The target is a Spirurina protein, or possibly one domain of it, annotated as Rho GTPase activating protein at 15B by orthology to a D. melanogaster protein. Its site comprises exposed β-strand residues, a neighbouring helical stretch and nearby loops. The binder is a 63-residue minibinder with two helices and a short strand between them.

Target sequence: MRVCEAARNRPCFRDEASKGNFALFEMIKCGQLQRRVGLREKMKSMVTGRWLDWDPTDCFLLFKRDPQPFSFDQMYPFADDVKIAEPGSKSFSTAHLKLETGTTIVHYNKSMKQLNEWHVDDVLWFMDHETARKPPTSFTLTFILTKKSFKFKSKFIGYCIAFRDNNQRVQWLNSVLSSQLDFQALPSPLLQI

Starting binder sequence: SALRRGRDDNLRQVERALRSGDDDDFVVVIDRGPPVRNRADLDEYLAFLDKLDKALARAARRR

Computed backbone of the complex, before any changes:
């Protein structure tokens, strides 16, 4: 079975100036979504918990240098307005997103009514978005909830956040990843993986 | 089988990259493989992932 041609033709997912450590990436949706696999993550759980229900041409692993090296010193707290789309929905709406106590993500609508609350360890973050999603900005993340059963065949997997710029996206991603147990055990920048 | 040879090649490439450290353009695509048809195919893939995980863990302990 061959990897999706789009994934192989991307310029190795490297920033042109970046020389991060080698890391393993989970690629889903035919390479449209990419997630750095945590060093302590149980890869067998990825296969048995998610991949068995998915089309095998849509998911694979990629071993390469990390184009966006993780930084532990960019924290806290995060509270800001974003645009967000619900699972399966094409519509983006204004929302307020907050990382409380470093472990709890709270999602409010534009009227500041709480809609959702997630623990950082129950969420997987993928860069960027499915092409057909057409977000209002190009600075996006897609996330899925590990405790929810999702049909992979859904038009749009998980939630999609569109940030106003790349700095906002990077700040959010670094804050939530640094709070995750599996990611916090990963030695930076002395490790080649 | 061809799948096992491909996975052994993947593991060798990963281990080479971990030793070298200097190849900025090095990329290994690790295919999931064909749809799992039976328990033996699944077990072989999980065994491969275990080898990959151990190789990464060994590299993580070195500096």
């Amino acid at each position: 079975m061959r990897v999706c041609e789009a994934a192989r033709n991307r310029p190795c997912f490297r920033d042109e100036a970046s020389k991060g450590n080698f890391a393993l990436f989970e690629m889903i949706k035919c390479g449209q979504l990419q997630r750095r696999v945590g060093l302590r993550e149980k890869m067998k759980s990825m296969v048995t918990g998610r991949w068995l229900d998915w089309d095998p041409t849509d998911c694979f692993l990629l071993f390469k240098r990390d184009p966006q090296p993780f930084s532990f010193d960019q924290m806290y707290p995060f509270a800001d307005d974003v645009k967000i789309a619900e699972p399966g929905s094409k519509s983006f709406s204004t929302a307020h997103l907050k990382l409380e106590t470093g472990t709890t993500i709270v999602h409010y609508n534009k009227s500041m009514k709480q809609l959702n609350e997630w623990h950082v360890d129950d969420v997987l973050w993928f860069m960027d978005h499915e092409t057909a999603r057409k977000p209002p900005t190009s600075f996006t993340l897609t996330f899925i909830l590990t405790k929810k059963s999702f049909k992979f065949k859904s038009k749009f997997i998980g939630y999609c956040i569109a940030f106003r710029d790349n700095n906002q996206r990077v700040q959010w991603l670094n804050s939530v990843l640094s709070s995750q147990l599996d990611f916090q055990a990963l030695p930076s920048p002395l490790l080649q993986i | 089988s061809a799948l096992r040879r491909g996975r052994d090649d993947n593991l060798r490439q990963v281990e080479r990259a971990l030793r070298s450290g200097d190849d900025d353009d090095f990329v290994v695509v690790i295919d999931r493989g064909p749809p799992v048809r039976n328990r033996a195919d699944l077990d072989e893939y999980l065994a491969f992932l275990d080898k990959l995980d151990k190789a990464l863990a060994r590299a993580a302990r070195r500096r």

At the start, the binder's strand pairs with target L61 and F63, its first helix covers target F22 and F63, and its second helix lies along target M43, K44, V47 and T48. All structures and binding outcomes described here come from computation, not experiment. Every swap is in the binder, and each design is made from and compared with the current lead, initially the starting sequence.

## Design 1

L46->A/D50->T/D53->G gives a large predicted loss and is not kept. In the current lead, binder L46 rests against target K44, V47 and T48, D50 forms a salt bridge with target K44, and D53 touches target M43. The variant cannot be placed reliably on the target. Smaller side chains and a helix-weakening glycine may undermine the second helix's interface, but their effects cannot be separated.

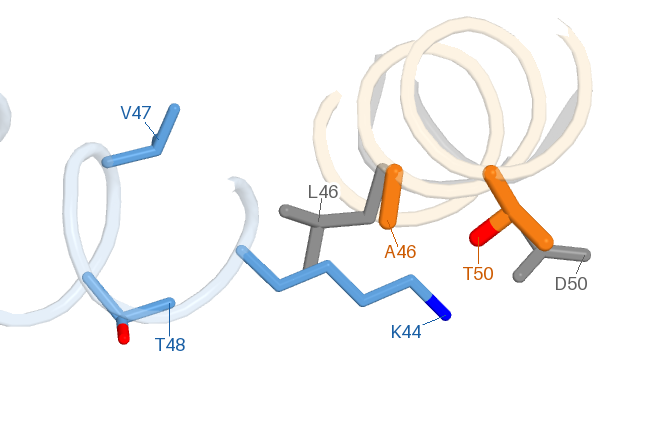
L46->A/D50->T laid onto the earlier pose near target K44, V47 and T48, with old side chains gray, new ones orange and target residues blue. Throughout, dashed lines are the polar contacts of just the one model drawn; the text counts only contacts that most of the models share.

## Design 2

V27->E is predicted to improve binding and enters the current lead. Like valine, the glutamate in this binder loop touches target L62 and K64. Its negative charge may suit the nearby lysine, although no salt bridge is modelled. Elsewhere, binder Y45 gains contact with target W51, V29 leaves target L62, and D50 loses its salt bridge to target K44, so that bridge appears dispensable.

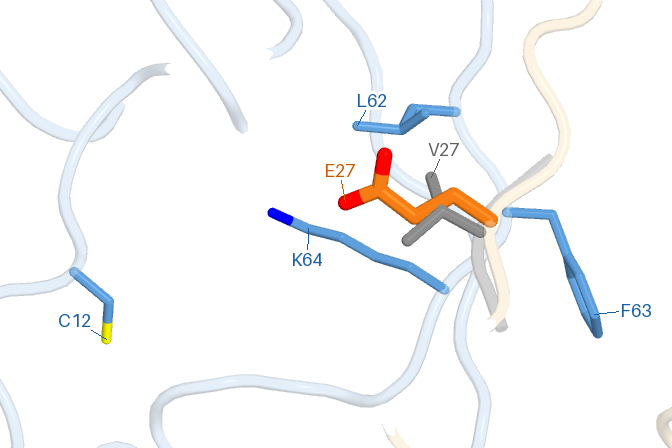
V27->E with target C12, L62, F63 and K64.

## Design 3

With D24->E/L52->H/D53->S, predicted affinity is much lower, and the swaps are dropped. Binder D24 had formed a salt bridge with target R65, while L52 met target L24 and M43 and D53 also touched M43. No dependable binding arrangement emerges. A polar histidine may be ill suited to that hydrophobic patch, though any of the swaps could contribute.

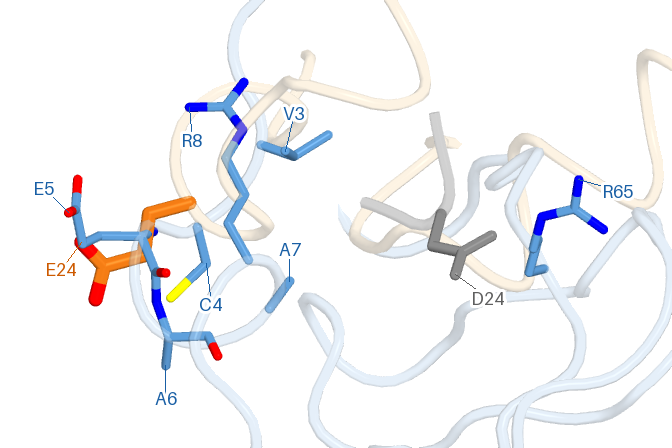
D24->E laid onto the earlier pose, with target residues V3 through R8 and R65.

## Design 4

G21->R leaves predicted binding about the same and is not adopted. The loop glycine's backbone had hydrogen-bonded to target R65, whereas arginine finds no lasting partner. Binder D24 also loses its salt bridge to R65. These exposed polar interactions therefore seem to contribute little.

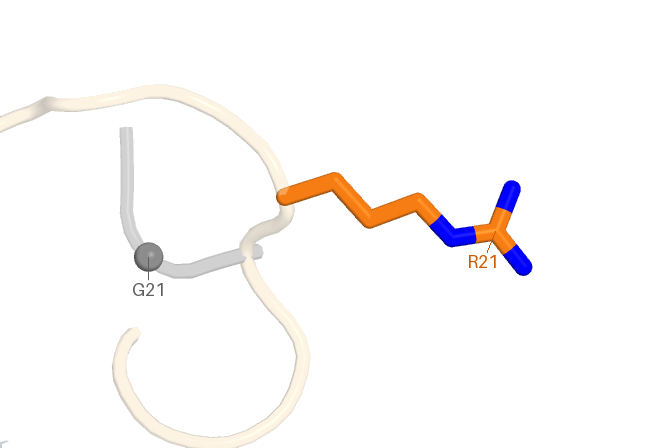
G21->R with the old binder laid onto the new pose and no target residue close enough to draw.

## Design 5

V28->I brings a predicted gain and is carried forward. This binder strand residue keeps both its backbone hydrogen bonding and its side-chain contact with target F63. Isoleucine retains the β-branching that favors strands and adds a carbon, which plausibly fills the space beside the aromatic ring better. Binder D24 meanwhile trades packing against target R65 for contact with target K19.

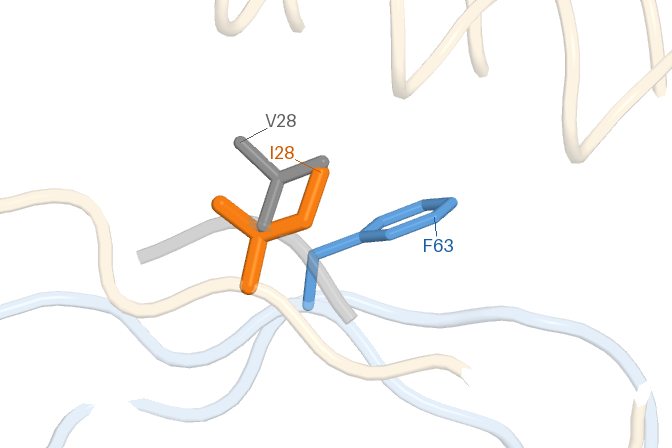
V28->I beside target F63.

## Design 6

L46->F/D53->E/A57->Q ranks higher in predicted binding, and all three swaps, located in the second helix, join the current lead. Binder F46 covers target T48 as well as K44 and V47, which leucine was touching. E53 keeps contact with target M43 and adds a hydrogen bond to its backbone. Where A57 only grazed target L186, Q57 lies against target L39 and hydrogen-bonds to its backbone.

Binder L52 also gains contact with target M43, while Y45 loses target W51. Larger side chains apparently bridge the gap to the target better, but this comparison cannot credit any one swap.

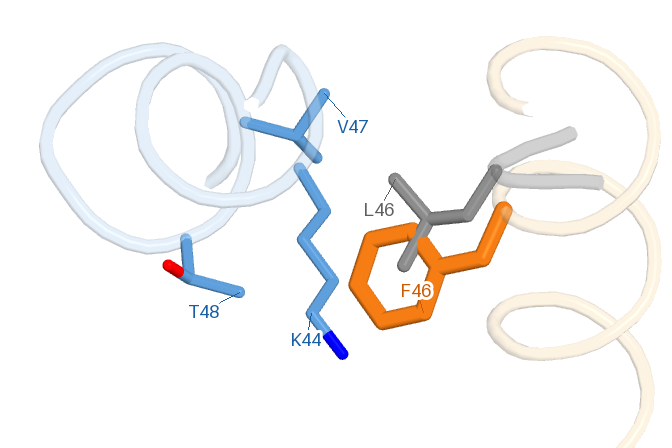
L46->F with target K44, V47 and T48.

## Design 7

E27->L is predicted to impair binding, so glutamate stays. Leucine keeps target L62 and reaches target F13, but gives up target K64. Since glutamate outranks both valine and leucine here, a negative charge near that lysine probably matters more than extra hydrophobic surface.

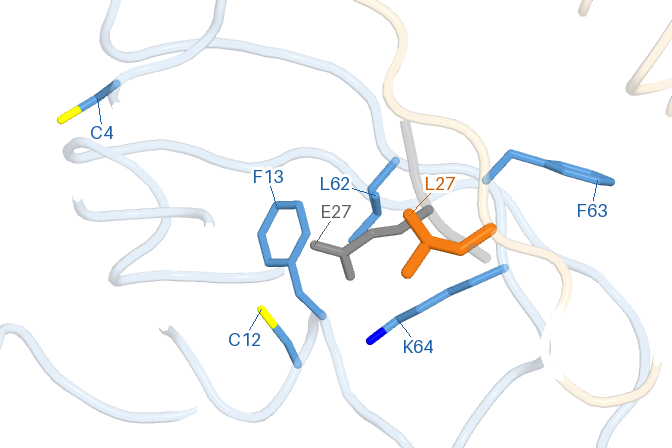
E27->L with target C4, C12, F13, L62, F63 and K64.

## Design 8

V14->I produces no clear change in predicted affinity, and the current lead stands. Either side chain extends from the binder's first helix onto target F63. Binder R61 picks up a contact with target P189, without evident benefit. The position seems to tolerate an extra carbon without needing it.

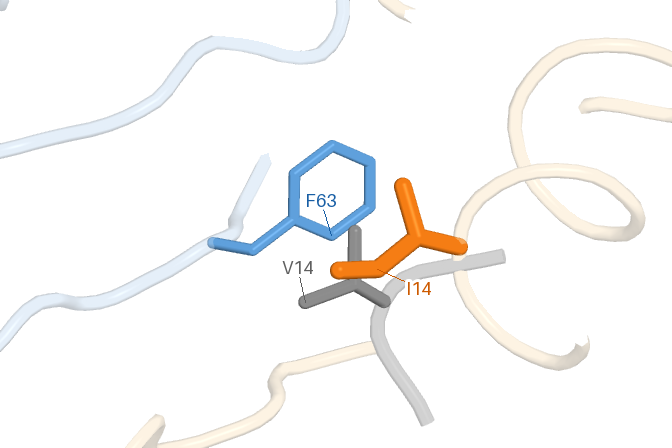
V14->I beside target F63.

## Design 9

For R32->Y the result is a large predicted loss, and arginine is retained. From the loop after the binder's strand, R32 hydrogen-bonds to the backbone of target W51 and W54 and nestles against W51, P56 and C59. Tyrosine makes no persistent target contact. Binder P35 also loses target P56 and R63 loses target N21, although P34 gains target V47.

Arginine's flexible chain and guanidinium group are well suited to reaching backbone carbonyls. A rigid aromatic side chain presumably cannot reproduce that geometry.

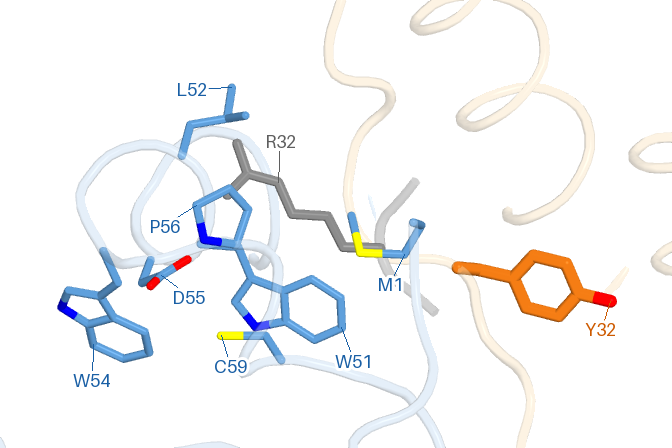
R32->Y with target M1, W51, L52, W54, D55, P56 and C59.

## Design 10

D23->E ranks about level with the current lead and is not taken up. The loop aspartate had only brushed target F22 and R65, while the glutamate hydrogen-bonds to R65 through its own backbone. As at binder position 21, a bond to this target arginine appears to make little difference.

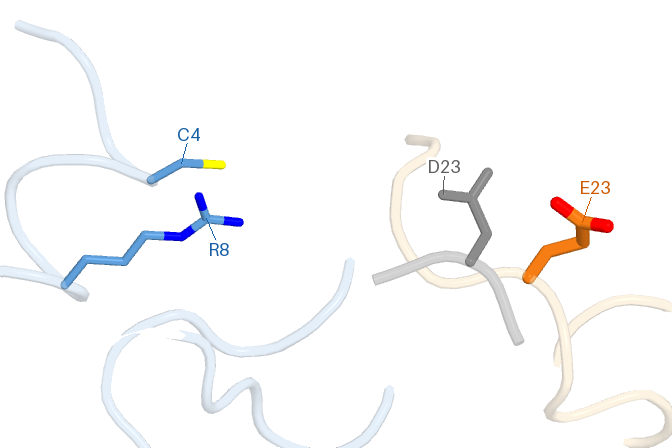
D23->E with target C4 and R8.

## Design 11

V29->I/R32->W/L56->N is predicted to impair binding severely and is discarded. Before the swaps, binder V29 in the strand touches target F60, R32 bonds to the backbone of target W51 and W54, and L56 in the second helix contacts target L24 and F63. Afterwards, the position of the binder is uncertain. Losing R32 could suffice, given design 9, but a polar asparagine on a hydrophobic patch may add to the cost. The effect of V29->I is unresolved.

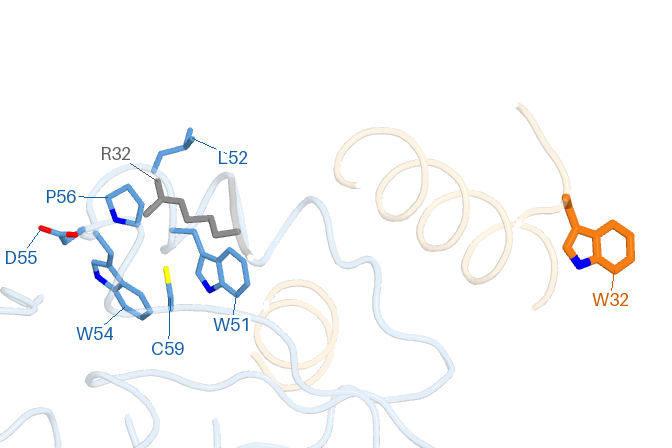
R32->W laid onto the earlier pose, with target W51, L52, W54, D55, P56 and C59.

## Design 12

Predicted binding is essentially unchanged by F46->Y, and phenylalanine remains. Both rings span target K44, V47 and T48 from the binder's second helix. The added hydroxyl forms no modelled hydrogen bond to the target, suggesting that the ring provides the useful contact.

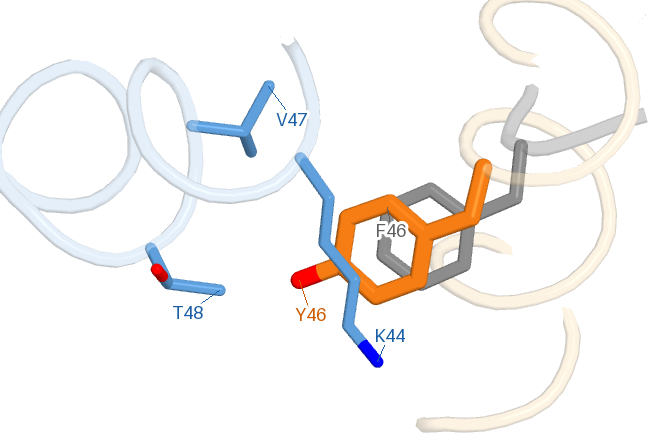
F46->Y with target K44, V47 and T48.

## Design 13

L42->K/L56->F/R63->P ranks lower in predicted binding and is set aside. Binder L42 had marginal contact with target V47 and L52, and lysine holds none steadily. F56 adds target A23 to the L24 and F63 contacts made by leucine, while P63 gives up the arginine's contact with target N21. Binder Q57 also loses its hold on target L39, and G21 its bond to target R65. The bulkier F56 might displace the end of the helix, but it is not tested alone.

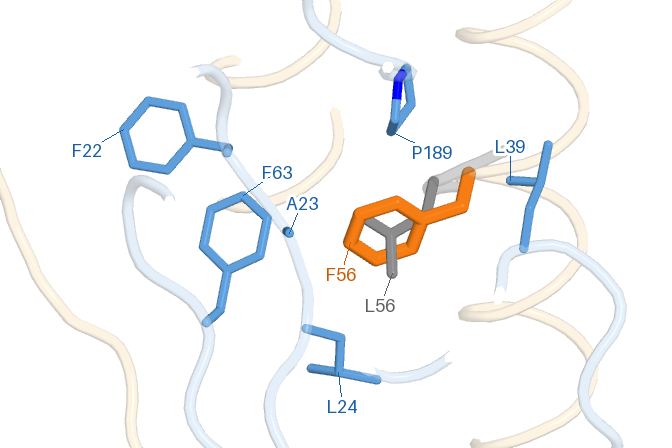
L56->F with target F22, A23, L24, L39, F63 and P189.

## Design 14

A large predicted loss follows V14->A/E27->D/E53->G, leaving the current lead in place. Binder V14 had touched target F63, E27 had reached target L62 and K64, and E53 had hydrogen-bonded to the backbone of target M43. The variant has no trustworthy modelled placement. Each swap shortens a contacting side chain, so several parts of the interface may weaken together. Whether aspartate alone could serve at position 27 remains open.

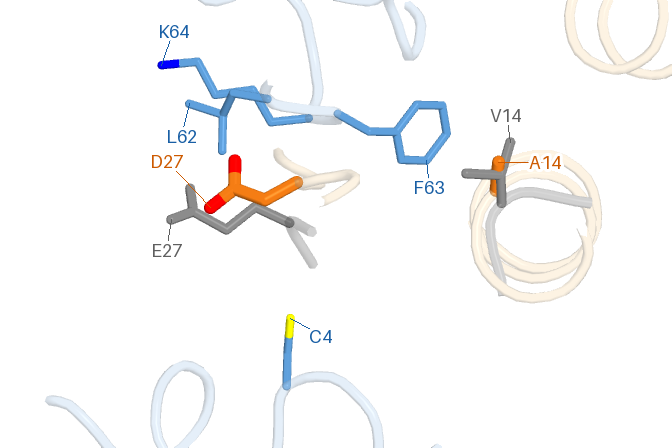
E27->D/V14->A laid onto the earlier pose, with target C4, L62, F63 and K64.

## Design 15

R32->D makes predicted affinity far lower and is rejected. This single swap is enough to leave the binder without a well-defined place on the target. Aspartate is short and negatively charged, so it cannot donate arginine's hydrogen bonds to the backbone of target W51 and W54, and is unlikely to fill the space by P56 and C59. Together with the tyrosine result, this points to a specific need for arginine.

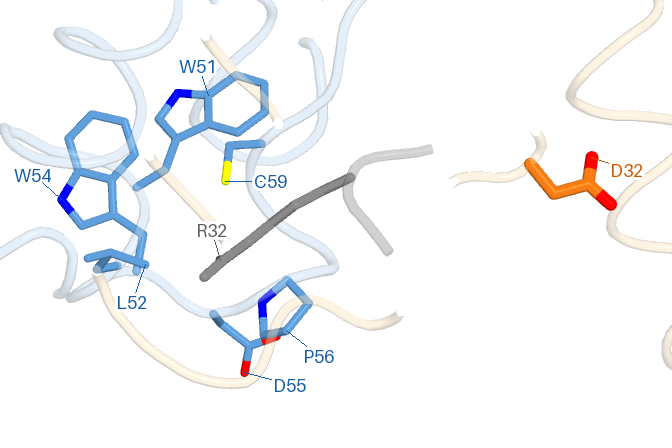
R32->D laid onto the earlier pose, with target W51, L52, W54, D55, P56 and C59.

## Design 16

F46->Q yields a predicted loss and is not carried forward. Glutamine still touches target K44 but no longer covers V47 or T48, and a new hydrogen bond from binder R63 to target N21 does not compensate. With tyrosine tolerated, the likely requirement is a broad, mostly nonpolar face against this target helix.

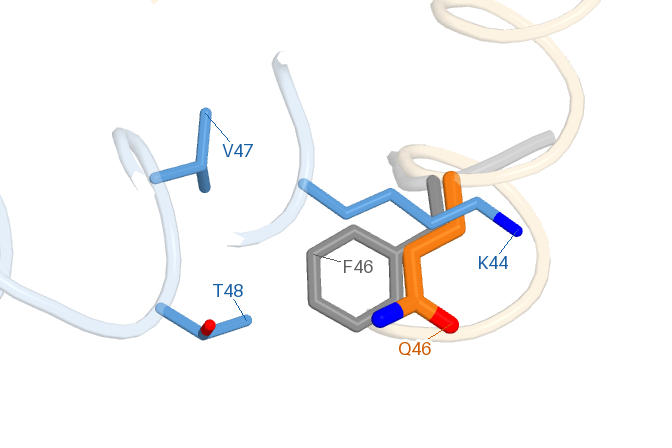
F46->Q with target K44, V47 and T48.

## Design 17

With V14->A alone, predicted affinity is lower, and valine is kept. Alanine still touches target F63, but contacts lapse elsewhere: binder R32 loses its bond to target W54, P35 leaves target P56, and L52 leaves target M43. Since isoleucine is tolerated, at least valine's bulk may be needed to seat the binder. The loss is smaller than in design 14, implying that the other swaps there also contributed.

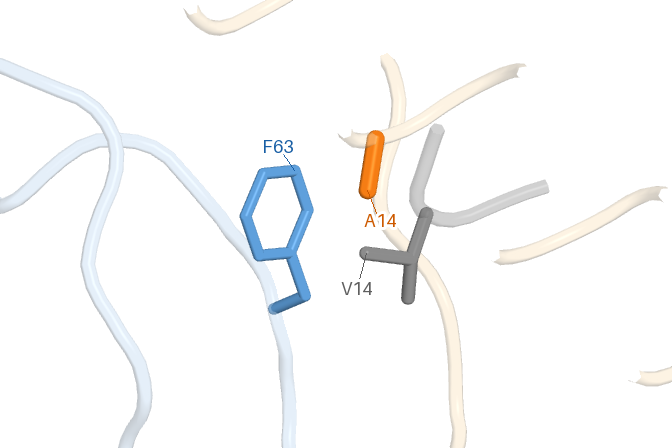
V14->A beside target F63.

## Design 18

I30->F is predicted to impair binding, and the current lead is unchanged. This binder strand position preserves its backbone pairing and side-chain contact with target L61. However, binder P35 loses target P56 and Q57 no longer rests against target L39. The local contacts do not explain the loss, though the larger ring may shift the binder slightly.

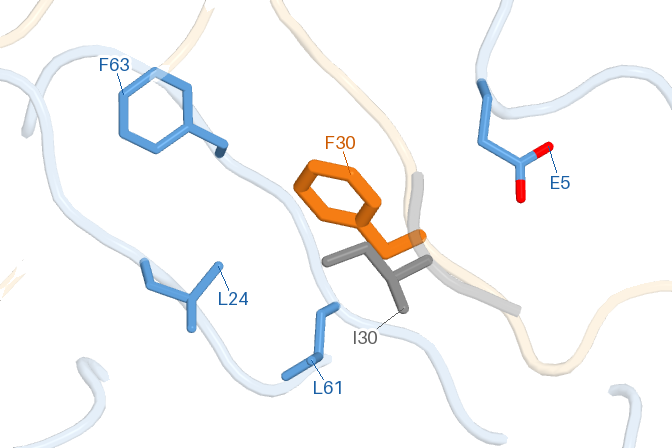
I30->F with target E5, L24, L61 and F63.

## Final design

The best design overall is design 6, carrying V27->E/V28->I/L46->F/D53->E/A57->Q. Its predicted binding is far better than that of the starting binder, and its interface is modelled with confidence.

Final binder sequence: SALRRGRDDNLRQVERALRSGDDDDFEIVIDRGPPVRNRADLDEYFAFLDKLEKALQRAARRR

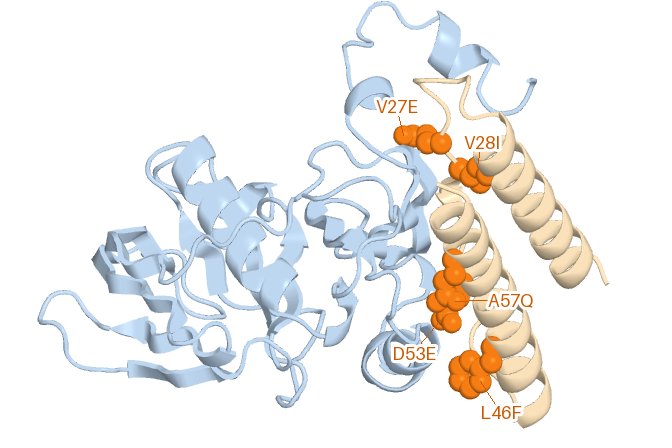
The whole final complex, with the target pale blue, the binder pale orange and side chains that differ from the start shown as orange spheres.

## What the target wants

The predictions favor a binder strand paired with target L61 and F63, with isoleucine at binder positions 28 and 30. Target F63 is the hydrophobic center, also met by binder V14, A17, L18, F26 and L56, and position 14 does best with valine or isoleucine. On either side of the strand, the predictions favor glutamate at binder position 27, beside target K64, and above all arginine at position 32, bonded to the backbone of target W51 and W54.

On the binder's second helix, phenylalanine or tyrosine at position 46 suits target K44, V47 and T48. Binder E53 and Q57 reach the backbone of target M43 and L39, and L52 and L56 cover target L24, although support for these comes only from combined swaps.

The predictions argue against replacing binder R32, shrinking V14, or placing leucine at position 27, phenylalanine at 30 or glutamine at 46. Combinations that put small or polar residues on the second helix's contact face also fare poorly. Swaps at binder positions 21 and 23, near target R65, offer no predicted benefit.